Biochemist: The target is a creatinase N-terminal domain-containing protein from Fastidiosibacteraceae: MNNQNQLLQLLSLRLKDYDAIVVGEDKKMYIAGIIPLINDANINFMLPIYIAQTTRHIALIKTKLETAGIRVIYILDNRYTIEENEPTGEELIKLWHIENDSVLITSSHCDISQQNPGYPVFDKIMPIIDPCEL

The starting design is a 69-residue minibinder: NDEEELFEKYTKIGKNLQKEYRENGKIDLSNEELEKIADRLIELSRKSPDPLIILGYARAIKQFVRRRR

Predicted complex (target, then binder):
Amino acid sequence: MNNQNQLLQLLSLRLKDYDAIVVGEDKKMYIAGIIPLINDANINFMLPIYIAQTTRHIALIKTKLETAGIRVIYILDNRYTIEENEPTGEELIKLWHIENDSVLITSSHCDISQQNPGYPVFDKIMPIIDPCEL
Amino acid sequence: NDEEELFEKYTKIGKNLQKEYRENGKIDLSNEELEKIADRLIELSRKSPDPLIILGYARAIKQFVRRRR
Repeated sequence: MNNQNQLLQLLSLRLKDYDAIVVGEDKKMYIAGIIPLINDANINFMLPIYIAQTTRHIALIKTKLETAGIRVIYILDNRYTIEENEPTGEELIKLWHIENDSVLITSSHCDISQQNPGYPVFDKIMPIIDPCEL
Repeated sequence: NDEEELFEKYTKIGKNLQKEYRENGKIDLSNEELEKIADRLIELSRKSPDPLIILGYARAIKQFVRRRR
């Protein structure tokens, strides 16, 4: 609950500076957990939300949006499991130098690369209301 | 190339709506007008070889209308 409220507050302050939201998350359950919170933060901004389940798909979306001059905030899981040898969210943020435009979502803070990464890190969000599992 | 011109028109409308809402906190178009724009964007997306950005705006408009009710 406090993790969700803090993420909601952060996004509510940050979205004014962006034109689109990209969510990287390989598992449908965690997509279902975070999308309602993103929609709540987005209530005053009307930003399109793009969802990618692989790091290759994140890269494709990033390239297309940035080529079109669209400013993007990234909400990224750290581990991706659908394809083999995918980079972590941390590795993508470093590779693309998007630390100031990123939020990392992780199931375990032990999986991140130890020190303060220079961007916000939050726990994964499960749907609180089990009816969302329909 | 009429569909490409319509694509550019509706994509620009989507960008302008987003900008106007960010700046003013409201959109002067009715929910009916917004739904028509979103539906047209969805139709154009089916003809586009790369529909990503069109669908993004269409979905954003539909979500906005759902919340404004």

How does it sit?

Structural biologist: Every structure and outcome here is a computed prediction, with nothing measured in a lab. Binder helix 1 meets the target's loops around Asp19 and Phe45. Binder helix 3 stretches from target Ile43, across loop residues Met46 and Pro48, to the helix bearing Lys64 and Leu65.

Biochemist: Each round makes swaps in the running best binder. Its Leu17 grazes target Met46, and its Ala60 rests on target Met46 and Pro48. If Leu17Ser/Ala60Leu were the only difference, would binding remain the same?

Structural biologist: No, predicted binding falls sharply, and no reliable pose emerges. Leucine may crowd the target loop, or serine may weaken helix 1; the pair leaves that open.

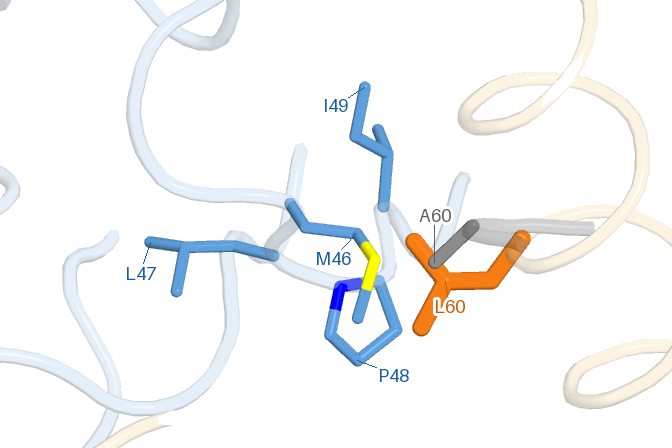
Ala60Leu laid onto the earlier pose, with the old side chain gray, the new one orange, and target residues, including Met46 and Pro48, blue. Here and below, any dashes link polar atoms that lie close in one sampled model; the discussion ignores those that don't recur across predictions.

Biochemist: Binder Arg67, on helix 3, leans on target Ile43. Is Arg67Tyr beneficial, detrimental or neutral?

Structural biologist: Neutral in the prediction, so the starting design stays. The tyrosine reaches target Asn39 as well as Ile43, but binder Ala60 loses target Met46, perhaps offsetting the gain.

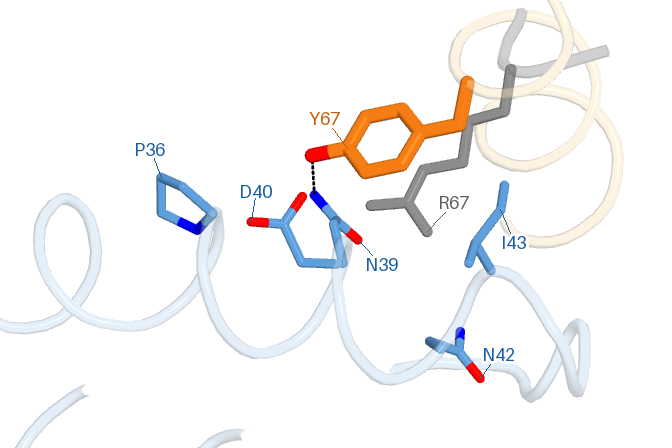
Arg67Tyr beside target Asn39 and Ile43.

Biochemist: Binder Lys15 hydrogen-bonds to target Ala68's backbone, and binder Arg67 still meets target Ile43. Could Lys15Arg/Arg67Gln boost binding?

Structural biologist: No, a large drop is predicted, leaving the pose uncertain. Arginine might fit that backbone site poorly, or glutamine might cover less of the isoleucine.

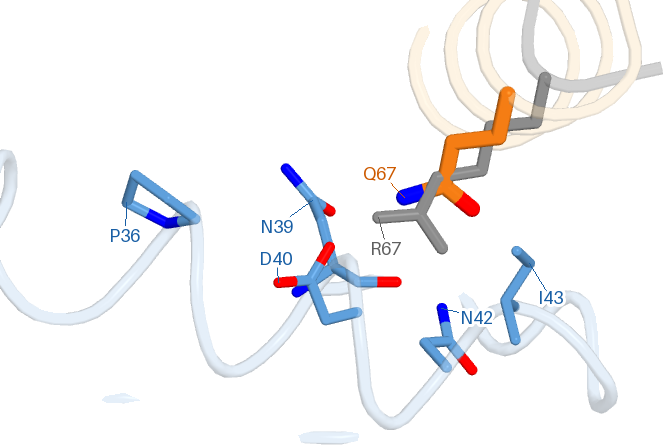
Arg67Gln laid onto the earlier pose, near target Asn39 and Ile43.

Biochemist: Binder Phe64 lies against target Met46, a helical turn from where binder Arg67 meets target Ile43. Is Phe64Val/Arg67Tyr an upgrade?

Structural biologist: Yes, a large predicted upgrade, and the new running best. The valine keeps target Met46, while the tyrosine contacts target Asn39 and Ile43 and hydrogen-bonds to Asn39's backbone. Binder Gln18 and Tyr21 also gain contact with that methionine. Since tyrosine alone is neutral, valine matters, by itself or in partnership. Its smaller size may let both helices settle around the loop.

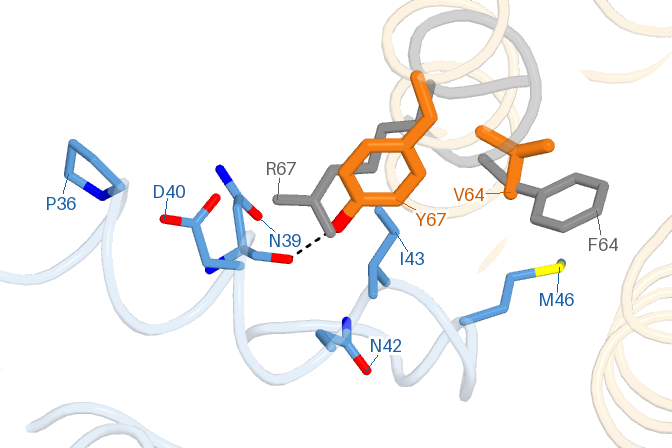
Phe64Val/Arg67Tyr with target Asn39, Ile43 and Met46.

Biochemist: Binder Lys12 on helix 1 and Arg66 on helix 3 have no consistent target partners. Does Lys12Glu/Arg66Glu strengthen the hold?

Structural biologist: Yes, modelled binding strengthens, and both swaps carry forward. Neither glutamate engages the target, but binder Ile27 and Ile61 now reach target Met46, and binder Gln18 trades a backbone bond from target Met46 to Phe45. Binder Arg22 loses some contacts. The charge reversals may act indirectly, though the contacts don't establish how.

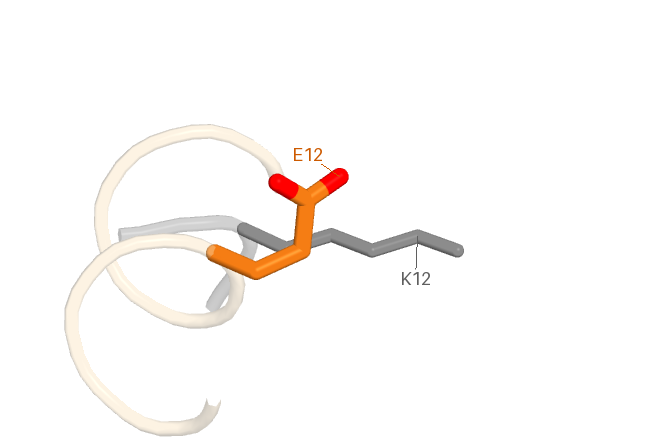
Lys12Glu, with no target residue close enough to draw.

Biochemist: Binder Tyr21, on helix 1, covers target Ile43 through Met46 and hydrogen-bonds to Ile43's backbone. With only Tyr21Gln changed, would binding stay the same?

Structural biologist: No, it is expected to decrease greatly, and the binder has no dependable placement. Glutamine can hydrogen-bond, but probably cannot replace the ring's reach and broad surface.

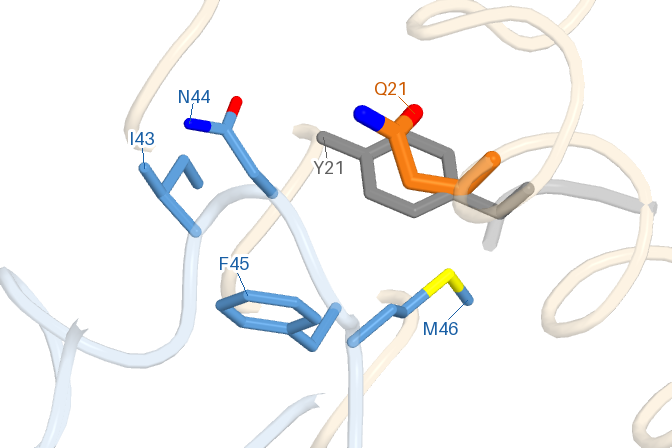
Tyr21Gln beside target Ile43, Asn44, Phe45 and Met46.

Biochemist: Binder Gln18, also on helix 1, bonds to target Phe45's backbone and touches Met46. Which label fits Gln18Ile: beneficial, detrimental or neutral?

Structural biologist: Detrimental, as computed. Isoleucine only skims target Phe45, Met46 and Pro48, and binder Ile27, Ala60 and Ile61 lose that methionine. Its side chain cannot hydrogen-bond, which plausibly removes an anchor on the loop.

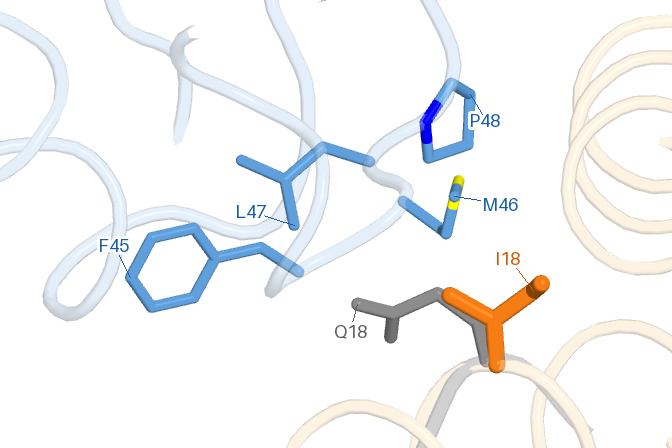
Gln18Ile near target Phe45, Met46 and Pro48.

Biochemist: Binder Arg22 forms a salt bridge with target Asp19 and bonds to Tyr18's backbone, though near the target's like-charged Arg71. Binder Tyr57 rests on target Pro48. Could Arg22Met/Tyr57Ile boost affinity?

Structural biologist: No, predicted affinity drops steeply, with no convincing pose. Losing the salt bridge, the ring against proline, or both may outweigh any relief from repulsion.

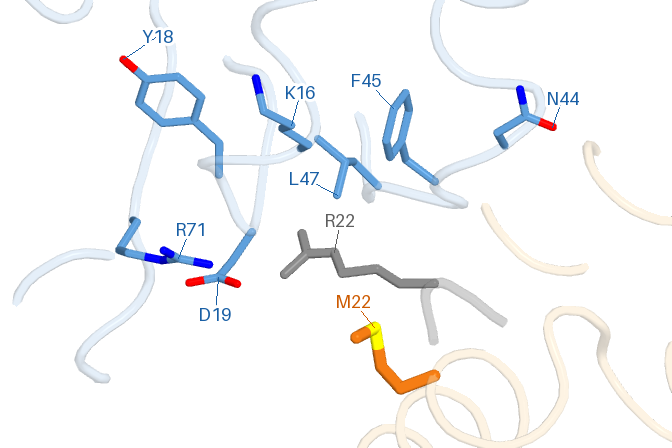
Arg22Met laid onto the earlier pose, near target Tyr18, Asp19 and Arg71.

Biochemist: Binder Ile53, early in helix 3, nestles against target Leu65 and Ile70. Is Ile53Leu an upgrade?

Structural biologist: No, a large predicted downgrade. Leucine merely brushes those two and target Tyr50 and Ala68. It is similarly hydrophobic but branches farther from the backbone, suggesting that this patch selects for shape.

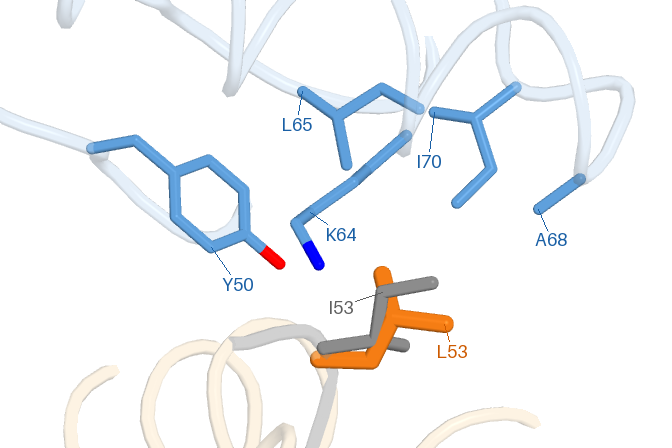
Ile53Leu among target Tyr50, Leu65, Ala68 and Ile70.

Biochemist: Binder Tyr67 lies against target Asn39 and Ile43, bonding to the former's backbone. Does Tyr67Ala tighten the hold?

Structural biologist: No, modelled binding gets much weaker. Alanine keeps no consistent target contact, and binder Gln63 loses target Asn39 too. Although neutral when introduced alone, tyrosine now appears to secure this end of helix 3 across a gap that a methyl group cannot span.

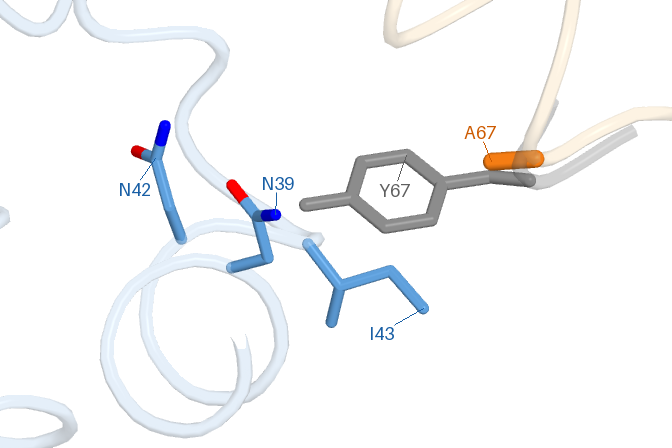
Tyr67Ala beside target Asn39, Asn42 and Ile43.

Biochemist: Binder Ile53 meets target Leu65 and Ile70, and binder Tyr67 meets target Asn39 and Ile43. Would Ile53Ser/Tyr67Thr leave binding unchanged?

Structural biologist: No, computed binding decreases greatly, and the pose is unresolved. These smaller polar side chains probably strip packing from both ends of helix 3, though their shares can't be separated.

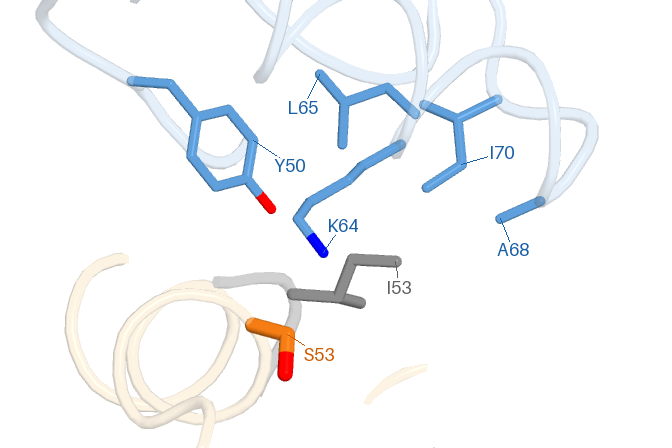
Ile53Ser laid onto the earlier pose, near target Leu65 and Ile70.

Biochemist: Binder Leu41, on helix 2, makes no lasting contact with the target. Would you label Leu41Met beneficial, detrimental or neutral?

Structural biologist: Beneficial by prediction, so it joins the running best. Methionine also stays off the target, yet binder Gln18 now bonds to the backbones of target Asp19 and Met46 instead of Phe45. Binder Arg22 gains a bond to target Lys16's backbone, while binder Ile61 loses target Met46. Repacking within the binder might adjust helix 1, but the cause is unclear.

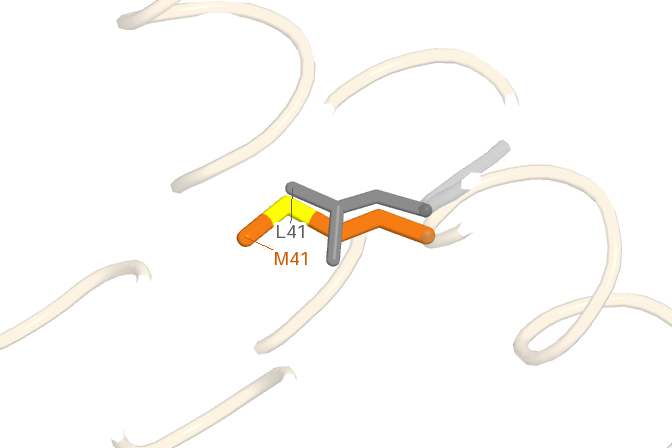
Leu41Met, with no target residue within drawing range.

Biochemist: On helix 3, binder Leu52 sits among target Tyr50, Ile61, Lys64 and Leu65, while binder Gly56 grazes target Pro48 and Tyr50. Could Leu52Val/Gly56Met boost binding?

Structural biologist: No, it is predicted to reduce binding greatly. Valine contacts only target Lys64 and Ala68, and methionine meets target Pro48 and Ile70. Binder Gln63 gains backbone bonds to target Leu47 and Ile49, but binder Asp50 loses its salt bridge to target Lys64. Added bulk at 56, shorter reach at 52, or both may displace the helix.

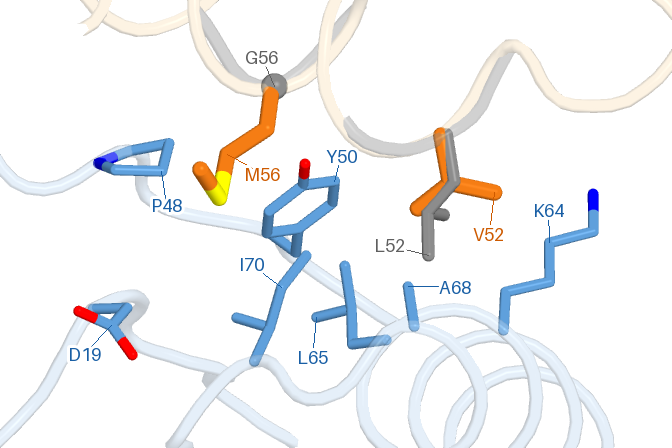
Leu52Val/Gly56Met, with the old binder laid onto the new pose, near target Pro48, Tyr50, Lys64 and Ile70.

Biochemist: Binder Gln18 bonds to the backbones of target Asp19 and Met46, and binder Gly56 skims target Pro48 and Tyr50. Is Gln18Glu/Gly56Tyr an upgrade?

Structural biologist: No, a severe computed downgrade, without a trustworthy pose. Glutamate lacks the amide's hydrogen-bond donor and brings negative charge near target Asp19, while tyrosine may not fit. Either could be responsible.

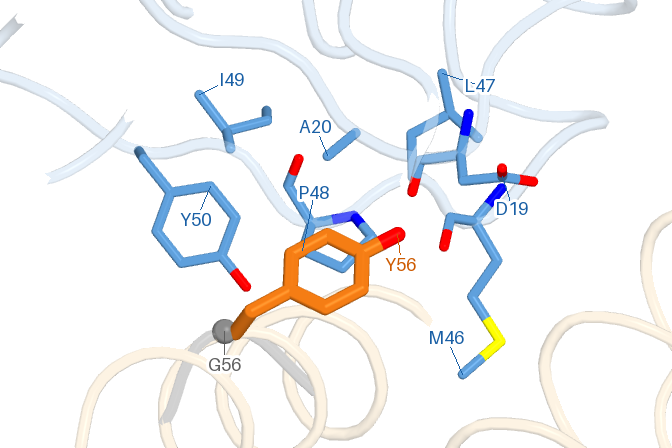
Gly56Tyr laid onto the earlier pose, near target Pro48, Ile49 and Tyr50.

Biochemist: Back to binder Leu52, against target Tyr50, Ile61, Lys64 and Leu65. Does Leu52Met strengthen the grip?

Structural biologist: No, predicted binding stays roughly level, so leucine remains. Methionine keeps the same partners, presumably because its flexible, nonpolar chain can fill the same space.

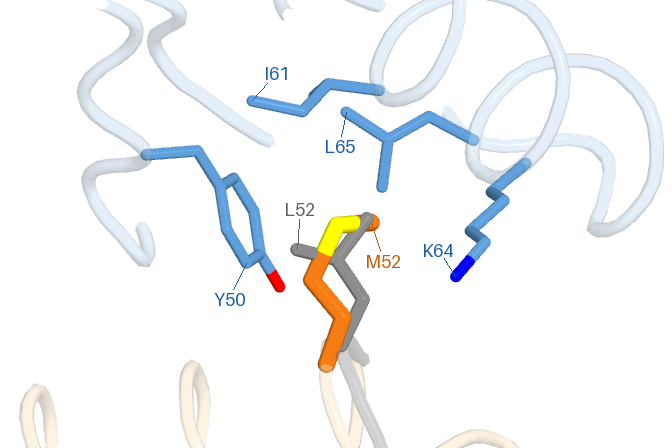
Leu52Met among target Tyr50, Ile61, Lys64 and Leu65.

Biochemist: Binder Gly56 has only glancing contact with target Pro48 and Tyr50. If Gly56Ser were the sole difference, would binding remain the same?

Structural biologist: No, modelled binding drops sharply, and no clear pose remains. Even a small side chain seems to obstruct the helix's close approach, which would also fit the paired swaps that put methionine or tyrosine here.

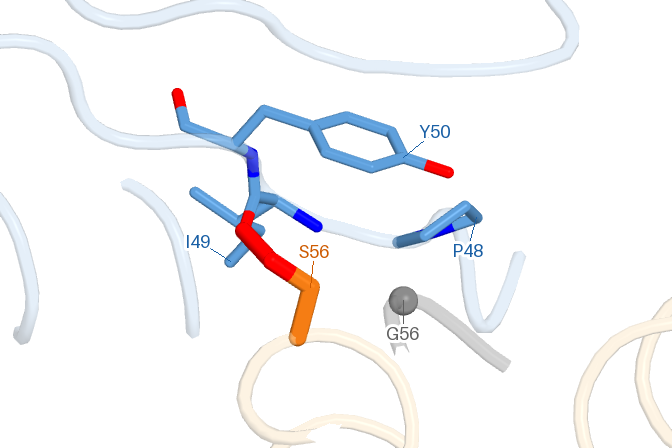
Gly56Ser beside target Pro48, Ile49 and Tyr50.

Biochemist: Binder Arg22 pairs with target Asp19, touches Phe45 and bonds to the backbones of target Lys16 and Tyr18. Binder Leu52 fills the patch by target Tyr50 and Leu65. Is Arg22Val/Leu52Tyr beneficial, detrimental or neutral?

Structural biologist: Strongly detrimental in the prediction, with the binder's placement in doubt. Valine cannot make arginine's polar links, and tyrosine may overfill the patch, but neither swap is isolated.

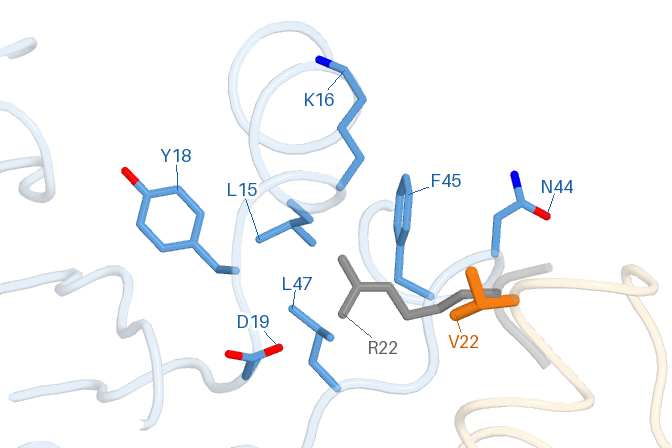
Arg22Val near target Lys16, Tyr18, Asp19 and Phe45.

Biochemist: Binder Tyr57, on helix 3, lies against target Pro48. Could Tyr57Glu raise affinity?

Structural biologist: No, expected affinity falls. Glutamate makes only faint contact with target Pro48 and Tyr50. An aromatic face suits proline's ring, and a carboxylate is probably a poor substitute.

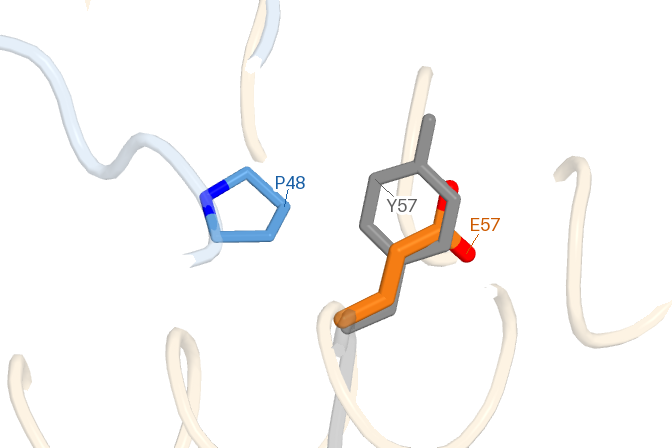
Tyr57Glu beside target Pro48.

Biochemist: Binder Gln18 still bonds to target Asp19 and Met46, with binder Gly56 close to target Pro48 and Tyr50. Is Gln18Leu/Gly56Ser an upgrade?

Structural biologist: No, a major predicted downgrade, with no credible pose. Gly56Ser alone does comparable damage, so leucine's effect is unknown, although it cannot make glutamine's hydrogen bonds.

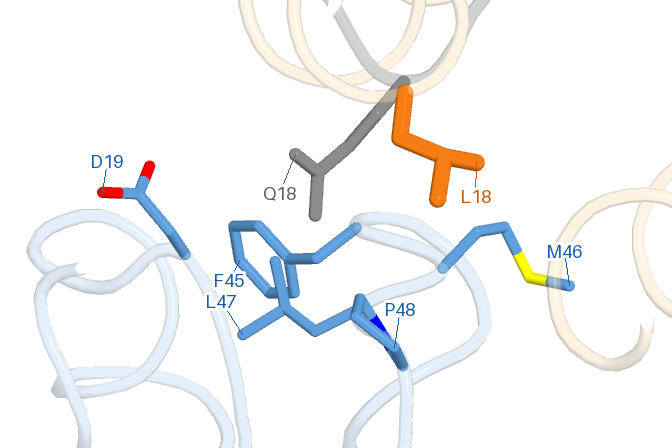
Gln18Leu near target Asp19, Phe45 and Met46.

Biochemist: Which design comes out best overall?

Structural biologist: The one carrying Lys12Glu/Leu41Met/Phe64Val/Arg66Glu/Arg67Tyr, predicted to bind far better than the start: NDEEELFEKYTEIGKNLQKEYRENGKIDLSNEELEKIADRMIELSRKSPDPLIILGYARAIKQVVEYRR

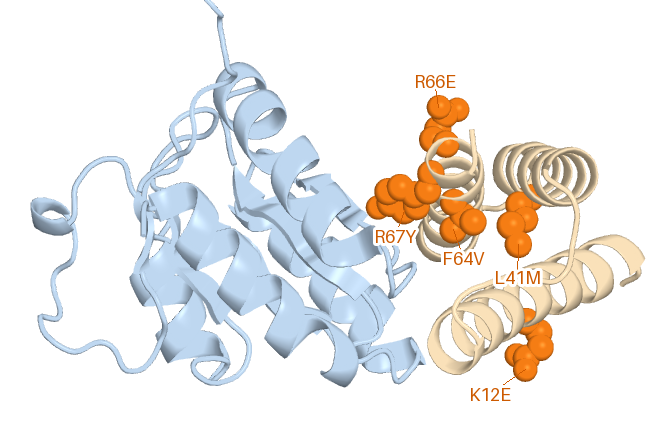
The final complex, with the target pale blue, the binder pale orange, and side chains that differ from the start as orange spheres.

Biochemist: What does this target want from a binder?

Structural biologist: The predictions favor close packing around target Met46 and Pro48, supported by hydrogen bonds to the target's backbone. On binder helix 1, that means an amide at 18 and tyrosine at 21. Arginine at 22, facing target Asp19, probably helps, though it changes only in paired swaps.

On binder helix 3, they favor leucine or methionine at 52, isoleucine at 53, glycine at 56, an aromatic ring at 57, and valine at 64 together with tyrosine at 67. A small residue at 60 looks sensible but is less certain. Binder Asp50 supplies a salt bridge to target Lys64. Away from the interface, the predictions also favor binder Met41 and the Glu12/Glu66 pair, for reasons that remain unclear.

They argue against adding a side chain at binder position 56, giving up the rings at 21, 57 or 67, or making 18 nonpolar. At 53, even moving a branch is predicted to cost a great deal, so a replacement needs to match in shape as well as chemistry.